Mutating a nanobody against a Rhodococcus MepB family protein

The target is a MepB family protein from Rhodococcus sp. KBS0724, possibly a single domain of it: MSSSLPMNADGCTWSTPIPEPEGTVYRRAKTTPTKLGQFVTLWQRSDAGPIRPFDVSDGVELFVVEVYNEEQLGHFIFPVDALVRRGVVSTDFAGGKRAIRVYPPWVTPTSAQALKTQSWQLEFFRPTLCN

The starting nanobody, numbered sequentially rather than by an antibody scheme: QVQLVESGGGLVQPRGSLRLSCAASGFTVSKAVTSWYRQAPGKEREMVSTIFPGGGITNYSDSVKGRFTISRDNAKNTVYLHMNSLKPEDTAVYYCNAVSAYINPWGQGTQVTVSS

Predicted starting complex, target first:
């Protein structure tokens, strides 16, 4: 893992722990063409082979999603409870999403639905400040 | 019962040191993202430092980097803020916050006063 992409001014680096600590999933969001915010996959491979959303029974307690632009770096620290309430993590393998869009504070969404999504996501945002 | 209790605040001379403690009960602090915040009179609460699960990832505001160190003792279920080279502008109430699976508790704060 190379040095931190967007915020390397003072030798700042960020790297996902390997192996991930028990109960925590780390993901890095990606910029995609044509849409505001960033895209992040949040799925497991099922025993039968197809991918599926994370389920409460998977035992993940926190989802740490790294977000960035050319100048800024931050993390959404999503507790599993918040993601269950928002239909991202499934219960009894019903519902859930295999990917979501995240809206860091430096993004200004224009649709009402994206603004509502950003509003609850920002409760869990932490800027990454370097040593 | 889920609880965070800060301690270790007090009156200290400039360039002095203090260690703040944030003792957690009712959840495992090593699985949480734990942050120290501070609020000086008449100012907004600001983030000071954060420690993530997995032990090696820490974060500091520009105003404290190089002077403060956050750490975690998993056996005591406690997060520390080691404060060195203290300045009068570090005077504030220091709060501990944790984000865990189902809860987002705050402590009640501990006062740090750096005399001028």
């Amino acid at each position: 893992m190379s040095s931190s992409l967007p915020m390397n001014a003072d030798g700042c680096t960020w790297s996902t722990p390997i192996p991930e600590p028990e109960g925590t999933v780390y993901r890095r969001a990606k910029t995609t063409p044509t849409k505001l915010g960033q895209f992040v996959t949040l799925w497991q491979r099922s025993d039968a082979g197809p991918i599926r959303p994370f389920d409460v029974s998977d035992g993940v307690e926190l989802f740490v999603v790294e977000v960035y632009n050319e100048e800024q770096l931050g993390h959404f620290i999503f507790p599993v409870d918040a993601l269950v309430r928002r239909g991202v993590v499934s219960t009894d393998f019903a519902g859930g999403k295999r990917a979501i869009r995240v809206y860091p504070p430096w993004v200004t969404p224009t649709s009402a639905q994206a603004l509502k999504t950003q509003s609850w996501q920002l409760e869990f945002f932490r800027p990454t400040l370097c040593n | 019962q889920v609880q965070l209790v800060e301690s270790g605040g007090g009156l200290v001379q400039p360039r002095g040191s203090l260690r703040l403690s944030c003792a957690a009960s009712g959840f495992t602090v090593s699985k949480a993202v734990t942050s120290w915040y501070r609020q000086a009179p008449g100012k907004e609460r600001e983030m000071v430092s954060t420690i993530f699960p997995g032990g090696g990832i820490t974060n500091y505001s520009d105003s404290v980097k190089g002077r403060f160190t956050i750490s975690r003792d998993n056996a005591k279920n406690t997060v520390y803020l080691h404060m060195n080279s203290l300045k009068p502008e570090d005077t504030a109430v220091y709060y501990c916050n944790a984000v865990s699976a189902y809860i987002n508790p705050w402590g009640q704060g501990t006062q740090v006063t750096v005399s001028s």

All structures and binding changes here are computed predictions, not laboratory measurements.

1. Q: The nanobody's S100, in CDR3, only grazes target L62 and P79. How does S100I fare?
A: It ranks worse, and the starting design remains the baseline. The model cannot place this candidate reliably, so its contacts are unknown. A branched, nonpolar side chain may fit poorly here.

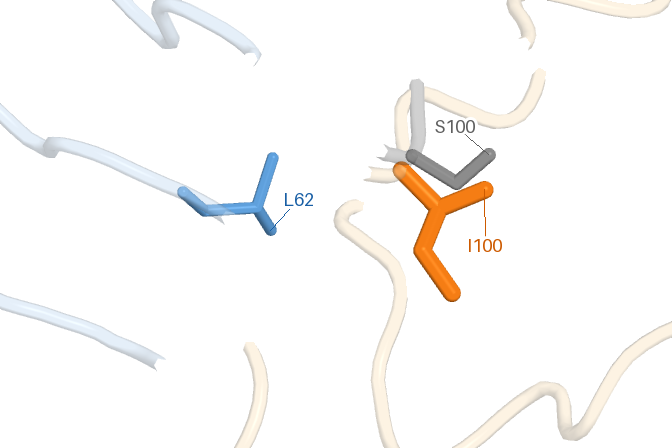
S100I beside target L62, with the old side chain gray, the new one orange and target residues blue. In every panel, a dashed line is a polar contact in that particular model; the discussion ignores those that don't recur across predictions.

2. Q: I57, in CDR2, rests against target W14 and P17. What does I57A do?
A: Predicted affinity is lower, and the baseline stands. Alanine still reaches W14 but not P17. The nanobody's M47 and N59 also lose target L129, and its Y60 loses target N131. Isoleucine's bulk probably helps seat this whole stretch.

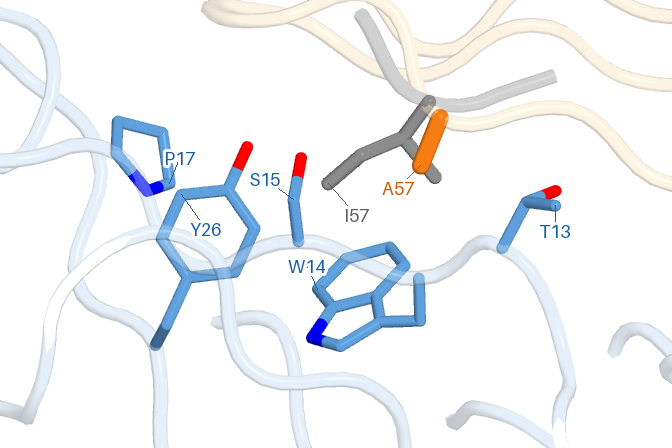
I57A with target W14, P17 and Y26.

3. Q: N97, in CDR3, hydrogen-bonds to target R126. What follows from N97I?
A: The candidate is predicted to bind much more weakly and is dropped. No dependable pose emerges. Isoleucine cannot replace asparagine's hydrogen bonding, and may be a poor neighbor for the charged arginine.

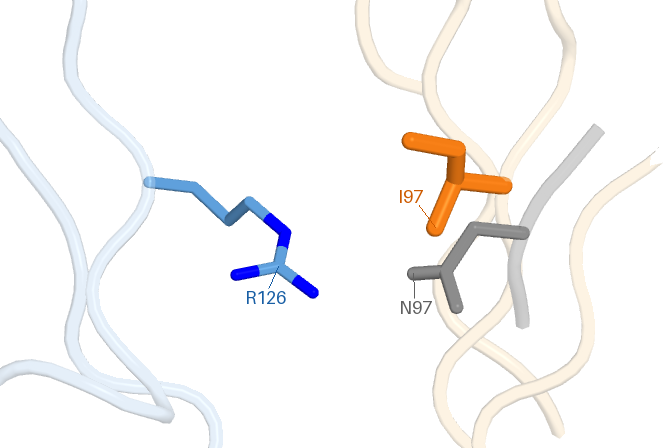
N97I near target R126.

4. Q: A101, in CDR3, touches target E61 and forms a backbone-to-backbone hydrogen bond with target D81. How does A101Y compare?
A: It ranks far worse, leaving the baseline unchanged. Its binding mode is uncertain, but a large ring may be hard to accommodate where the two backbones meet.

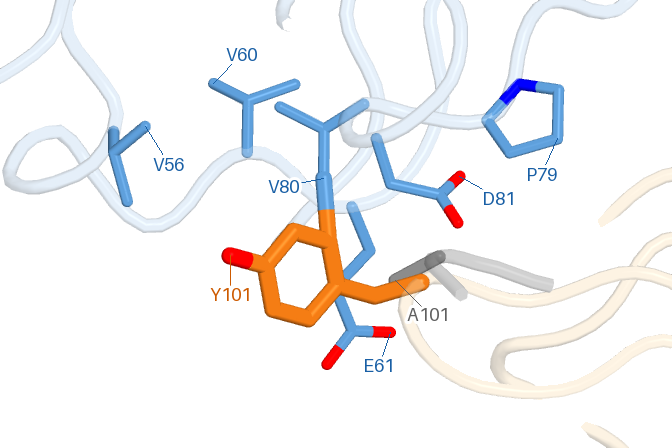
A101Y with target E61, P79, V80 and D81.

5. Q: Y102, in CDR3, lies against target V80 and D81. What is the effect of Y102S?
A: Predicted affinity is about the same, and the mutation is not kept. Serine touches D81 but not V80. Elsewhere, the nanobody's M47 gains target P127 while its Y60 loses target N131. The ring seems dispensable in this particular design.

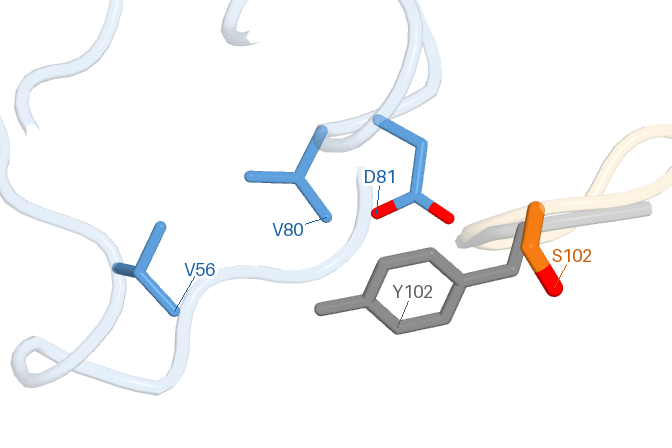
Y102S with target V56, V80 and D81.

6. Q: F52, in CDR2, contacts target W14 and I77, while A101 meets target E61 and D81. What do F52Y and A101G do together?
A: This candidate is predicted to bind much more tightly and becomes the baseline. Y52 keeps both partners and adds target V64. G101 gives up E61 but retains the backbone bond to D81. The nanobody's I57 gains target Y26 and its T58 hydrogen-bonds to target N131, though its V99 loses I77. Tyrosine may fill the hydrophobic patch better and glycine may ease the backbone pairing, but their contributions cannot be separated.

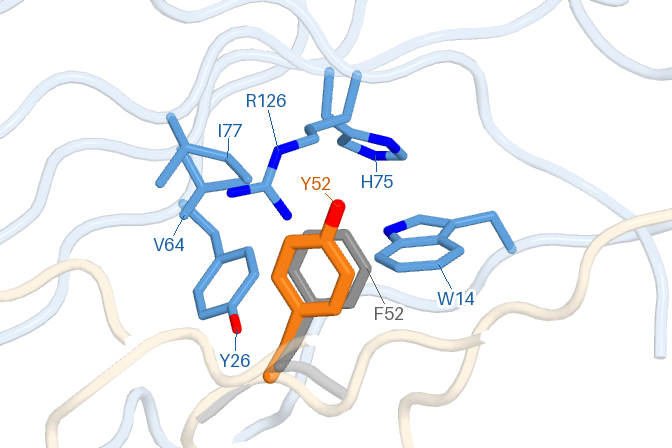
F52Y among target W14, Y26, V64, H75, I77 and R126.

7. Q: Y52 sits against target W14, V64 and I77. Its neighbor P53 touches target P21 and T24, and its backbone hydrogen-bonds to target Y26. What about Y52K with P53L?
A: Predicted affinity is far lower, so neither is adopted. The complex cannot be modelled with confidence. Lysine brings charge to a largely nonpolar patch, and leucine removes proline's constraint on the loop; either could be responsible.

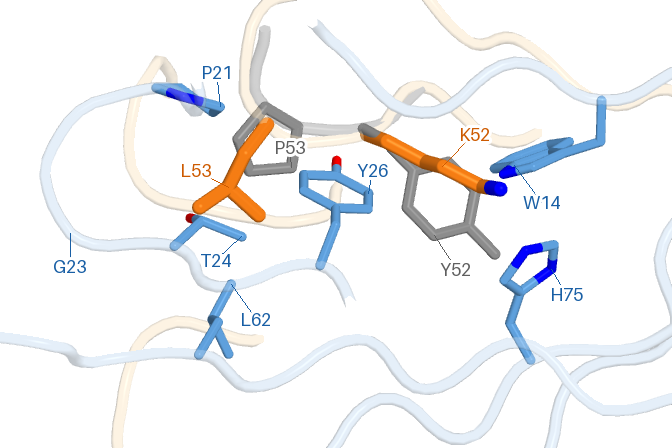
Y52K and P53L, laid onto the earlier design's pose, with target W14, P21, T24 and Y26.

8. Q: S35, in CDR1, hydrogen-bonds to target R126, and Y52 covers target W14, V64 and I77. How do S35Y and Y52E fare?
A: The pair ranks far worse and is discarded. Y35 leans on R126 without the hydrogen bond, and E52 merely brushes W14. The nanobody's P53 loses target T24 and Y26, and its I57 loses W14. Despite new contacts elsewhere, CDR2 appears to loosen, plausibly because glutamate suits the nonpolar patch poorly, though Y35 may contribute.

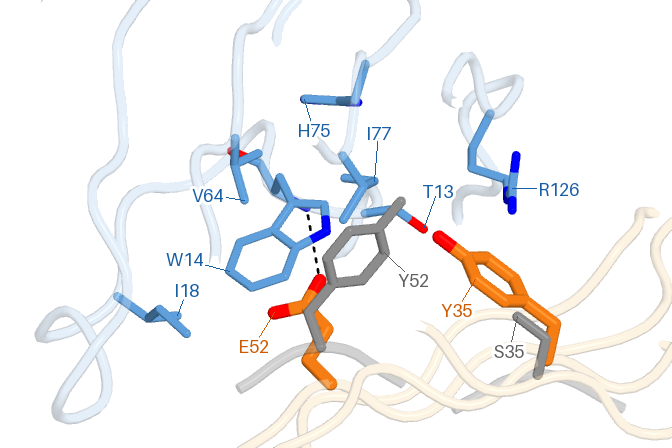
Y52E and S35Y with target W14, V64, I77 and R126.

9. Q: K31, in CDR1, makes only glancing contact with target E22, T24 and L62. What happens when K31M accompanies Y52M, at the position facing target W14, V64 and I77?
A: The candidate is predicted to bind more weakly, and the baseline holds. M31 settles against E22. M52 touches target H75 and I77 but leaves W14 and V64, and the nanobody's P53 loses T24. A flexible nonpolar chain may be an incomplete substitute for a ring, although K31M could share the cost.

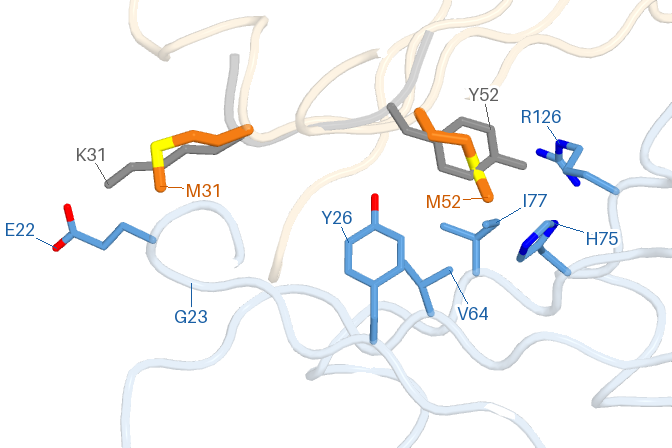
Y52M and K31M with target E22, V64, H75 and I77.

10. Q: In this baseline, N97 hardly reaches target R126, and CDR3's V99 just skims target L62, I77, P79 and R126. What do N97D and V99L bring?
A: Predicted affinity is much lower, and both are rejected. There is no trustworthy pose to explain why. Aspartate could in principle pair with arginine, but either mutation might instead disturb the shape of CDR3.

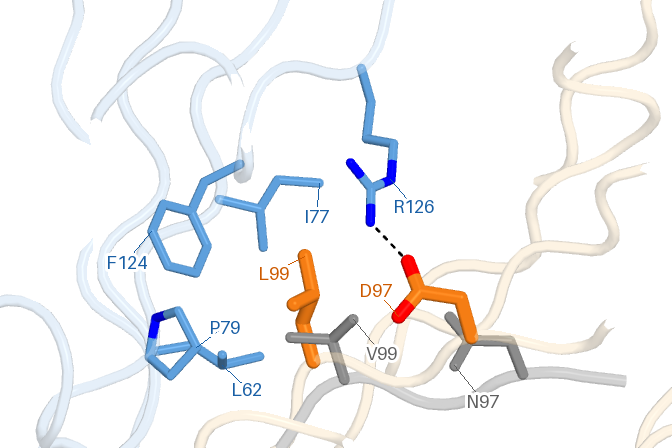
V99L and N97D with target L62, I77, P79 and R126.

11. Q: Y102 still contacts target V80 and D81. How does Y102G compare?
A: It ranks far worse and is not retained. The model finds no convincing placement. Serine was tolerated here beside A101, but consecutive glycines at 101 and 102 may leave the loop too flexible.

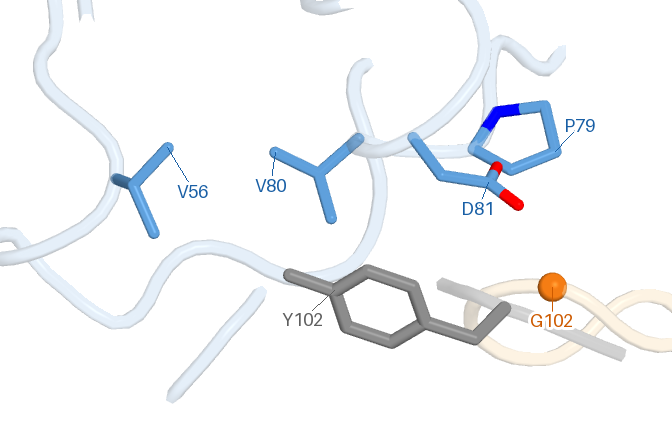
Y102G with target V56, P79, V80 and D81.

12. Q: N59, in CDR2, touches target T128 and hydrogen-bonds to the backbone of target P127 and L129. G101 pairs with target D81's backbone. What comes of N59K with G101K?
A: The candidate is predicted to bind much more weakly, so the baseline stays. K59 contacts L129 and target N131 without the hydrogen bonds. K101 keeps the D81 bond, and both it and the nanobody's K31 form salt bridges with target E61. However, the nanobody's Y52 loses target V64 and I77, and its P53 loses target T24. The new charge pairs apparently cannot offset a poorer fit elsewhere.

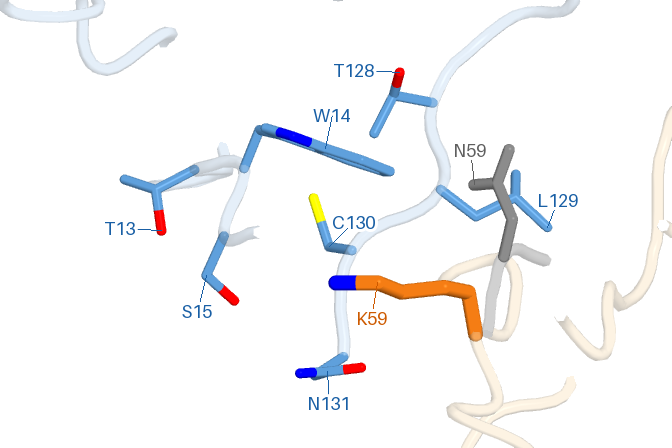
N59K with target W14, T128, L129 and N131.

13. Q: T58, in CDR2, hydrogen-bonds to target N131. What does T58Y do?
A: Predicted affinity is higher, and this candidate becomes the baseline. Y58 has no persistent target contact, and the nanobody's Y60 also loses N131. The contacts do not explain the gain; an indirect effect on CDR2's shape is possible.

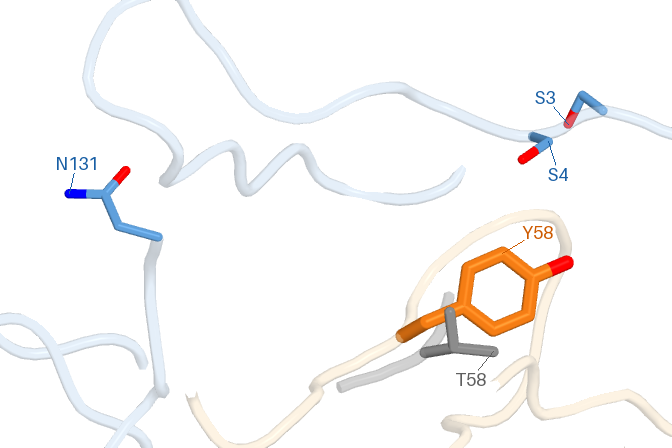
T58Y with target S3, S4 and N131.

14. Q: Y52 now rests on target W14 and I77, while G54, also in CDR2, grazes target P21. How do Y52V and G54E fare?
A: They rank far worse and are left behind. E54 presses on P21, but V52 only brushes target Y26 and I77. The nanobody's P53 loses target T24 and Y26, and its I57 loses target P17, though CDR3 gains contacts. Valine may be too short to anchor CDR2, and replacing glycine may strain its turn.

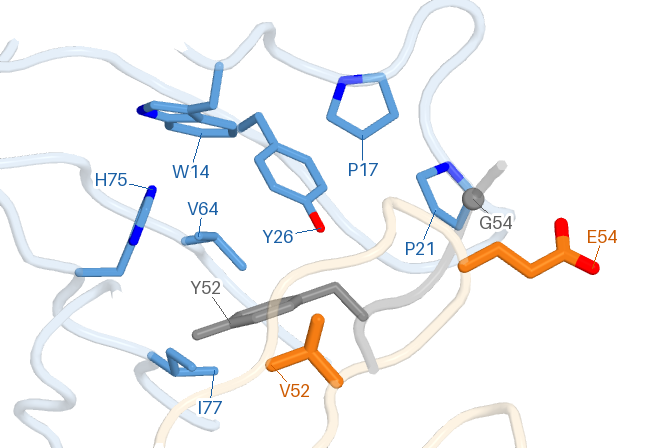
Y52V and G54E with target W14, P21, Y26 and I77.

15. Q: S35 hydrogen-bonds to target R126, and N59 now touches only target T128. What follows from S35K with N59L?
A: Predicted affinity is far lower, and the baseline is unchanged. With no reliable pose, the cause is uncertain. Lysine would put positive charge beside arginine, while leucine removes a polar group near the target's backbone.

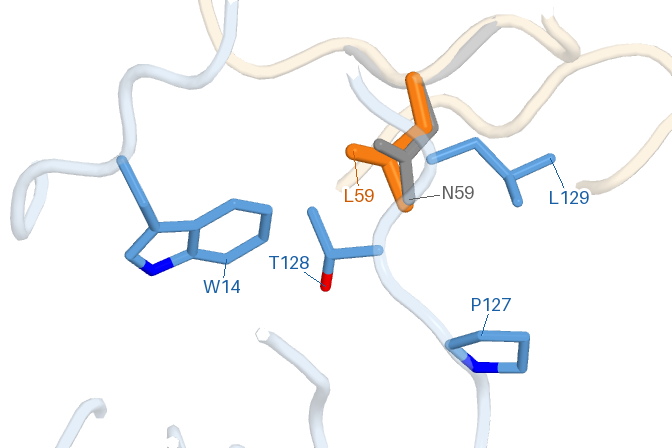
N59L, laid onto the earlier design's pose, with target W14, P127, T128 and L129.

16. Q: Y102 lies against target V80 and D81. What is the effect of Y102Q?
A: The candidate is predicted to bind much more weakly and is not kept. Glutamine touches D81 but not V80, and the nanobody's G101 loses its backbone bond to D81. Given the serine and glycine results, the ring may matter chiefly for steadying the loop once 101 is glycine.

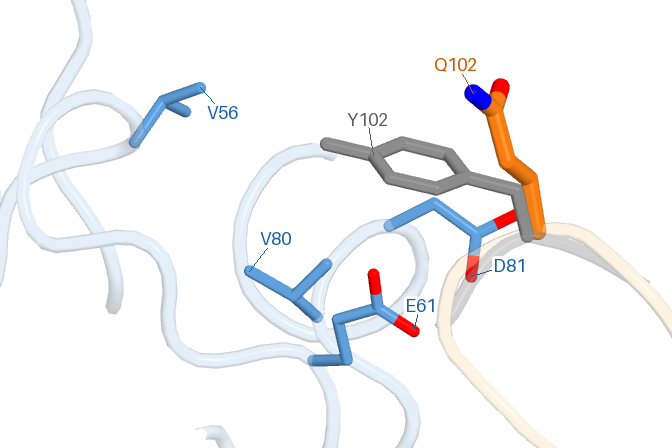
Y102Q with target V56, E61, V80 and D81.

The best design is candidate 13, carrying F52Y, T58Y and A101G. It ranks far better than the start, and its interface is modelled with confidence.

Its sequence: QVQLVESGGGLVQPRGSLRLSCAASGFTVSKAVTSWYRQAPGKEREMVSTIYPGGGIYNYSDSVKGRFTISRDNAKNTVYLHMNSLKPEDTAVYYCNAVSGYINPWGQGTQVTVSS

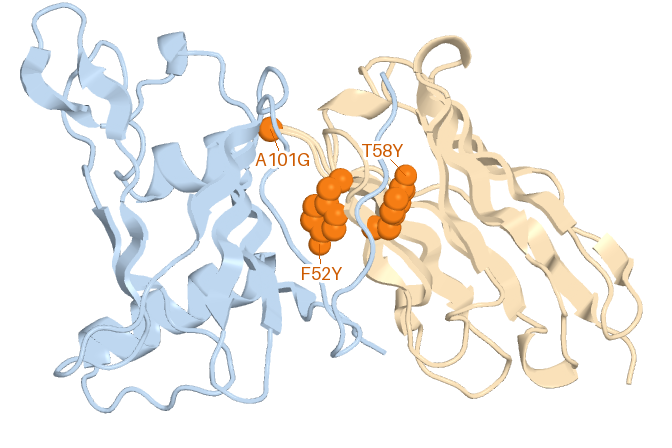
The whole final complex, with the target pale blue, the nanobody pale orange and side chains that differ from the start as orange spheres.

The predictions favor a nonpolar CDR2 face: an aromatic ring at 52 against target W14 and I77, proline at 53 against target P21, T24 and Y26, and a sizeable hydrophobic residue at 57 spanning target W14 and P17. The nanobody's V33 and M47 add packing on target I77 and L129. Tyrosine at 58 is favored for reasons that remain unclear.

In CDR3, they favor glycine at 101, tested only alongside F52Y, pairing with target D81's backbone, and an adjacent tyrosine at 102 on target V80 and D81. Small polar residues suit the remaining sites: the nanobody's S35 and S100 hydrogen-bond to target R126 and E61 respectively, N59 meets target T128, and N97 is best retained.

The predictions discourage bulk at 101, isoleucine at 97 or 100, shrinking 57, and removing the ring at 102 beside G101. Every candidate with a nonaromatic residue at 52, or a replacement at 35 or 59, also ranks worse, although each carries a second mutation that could share the blame.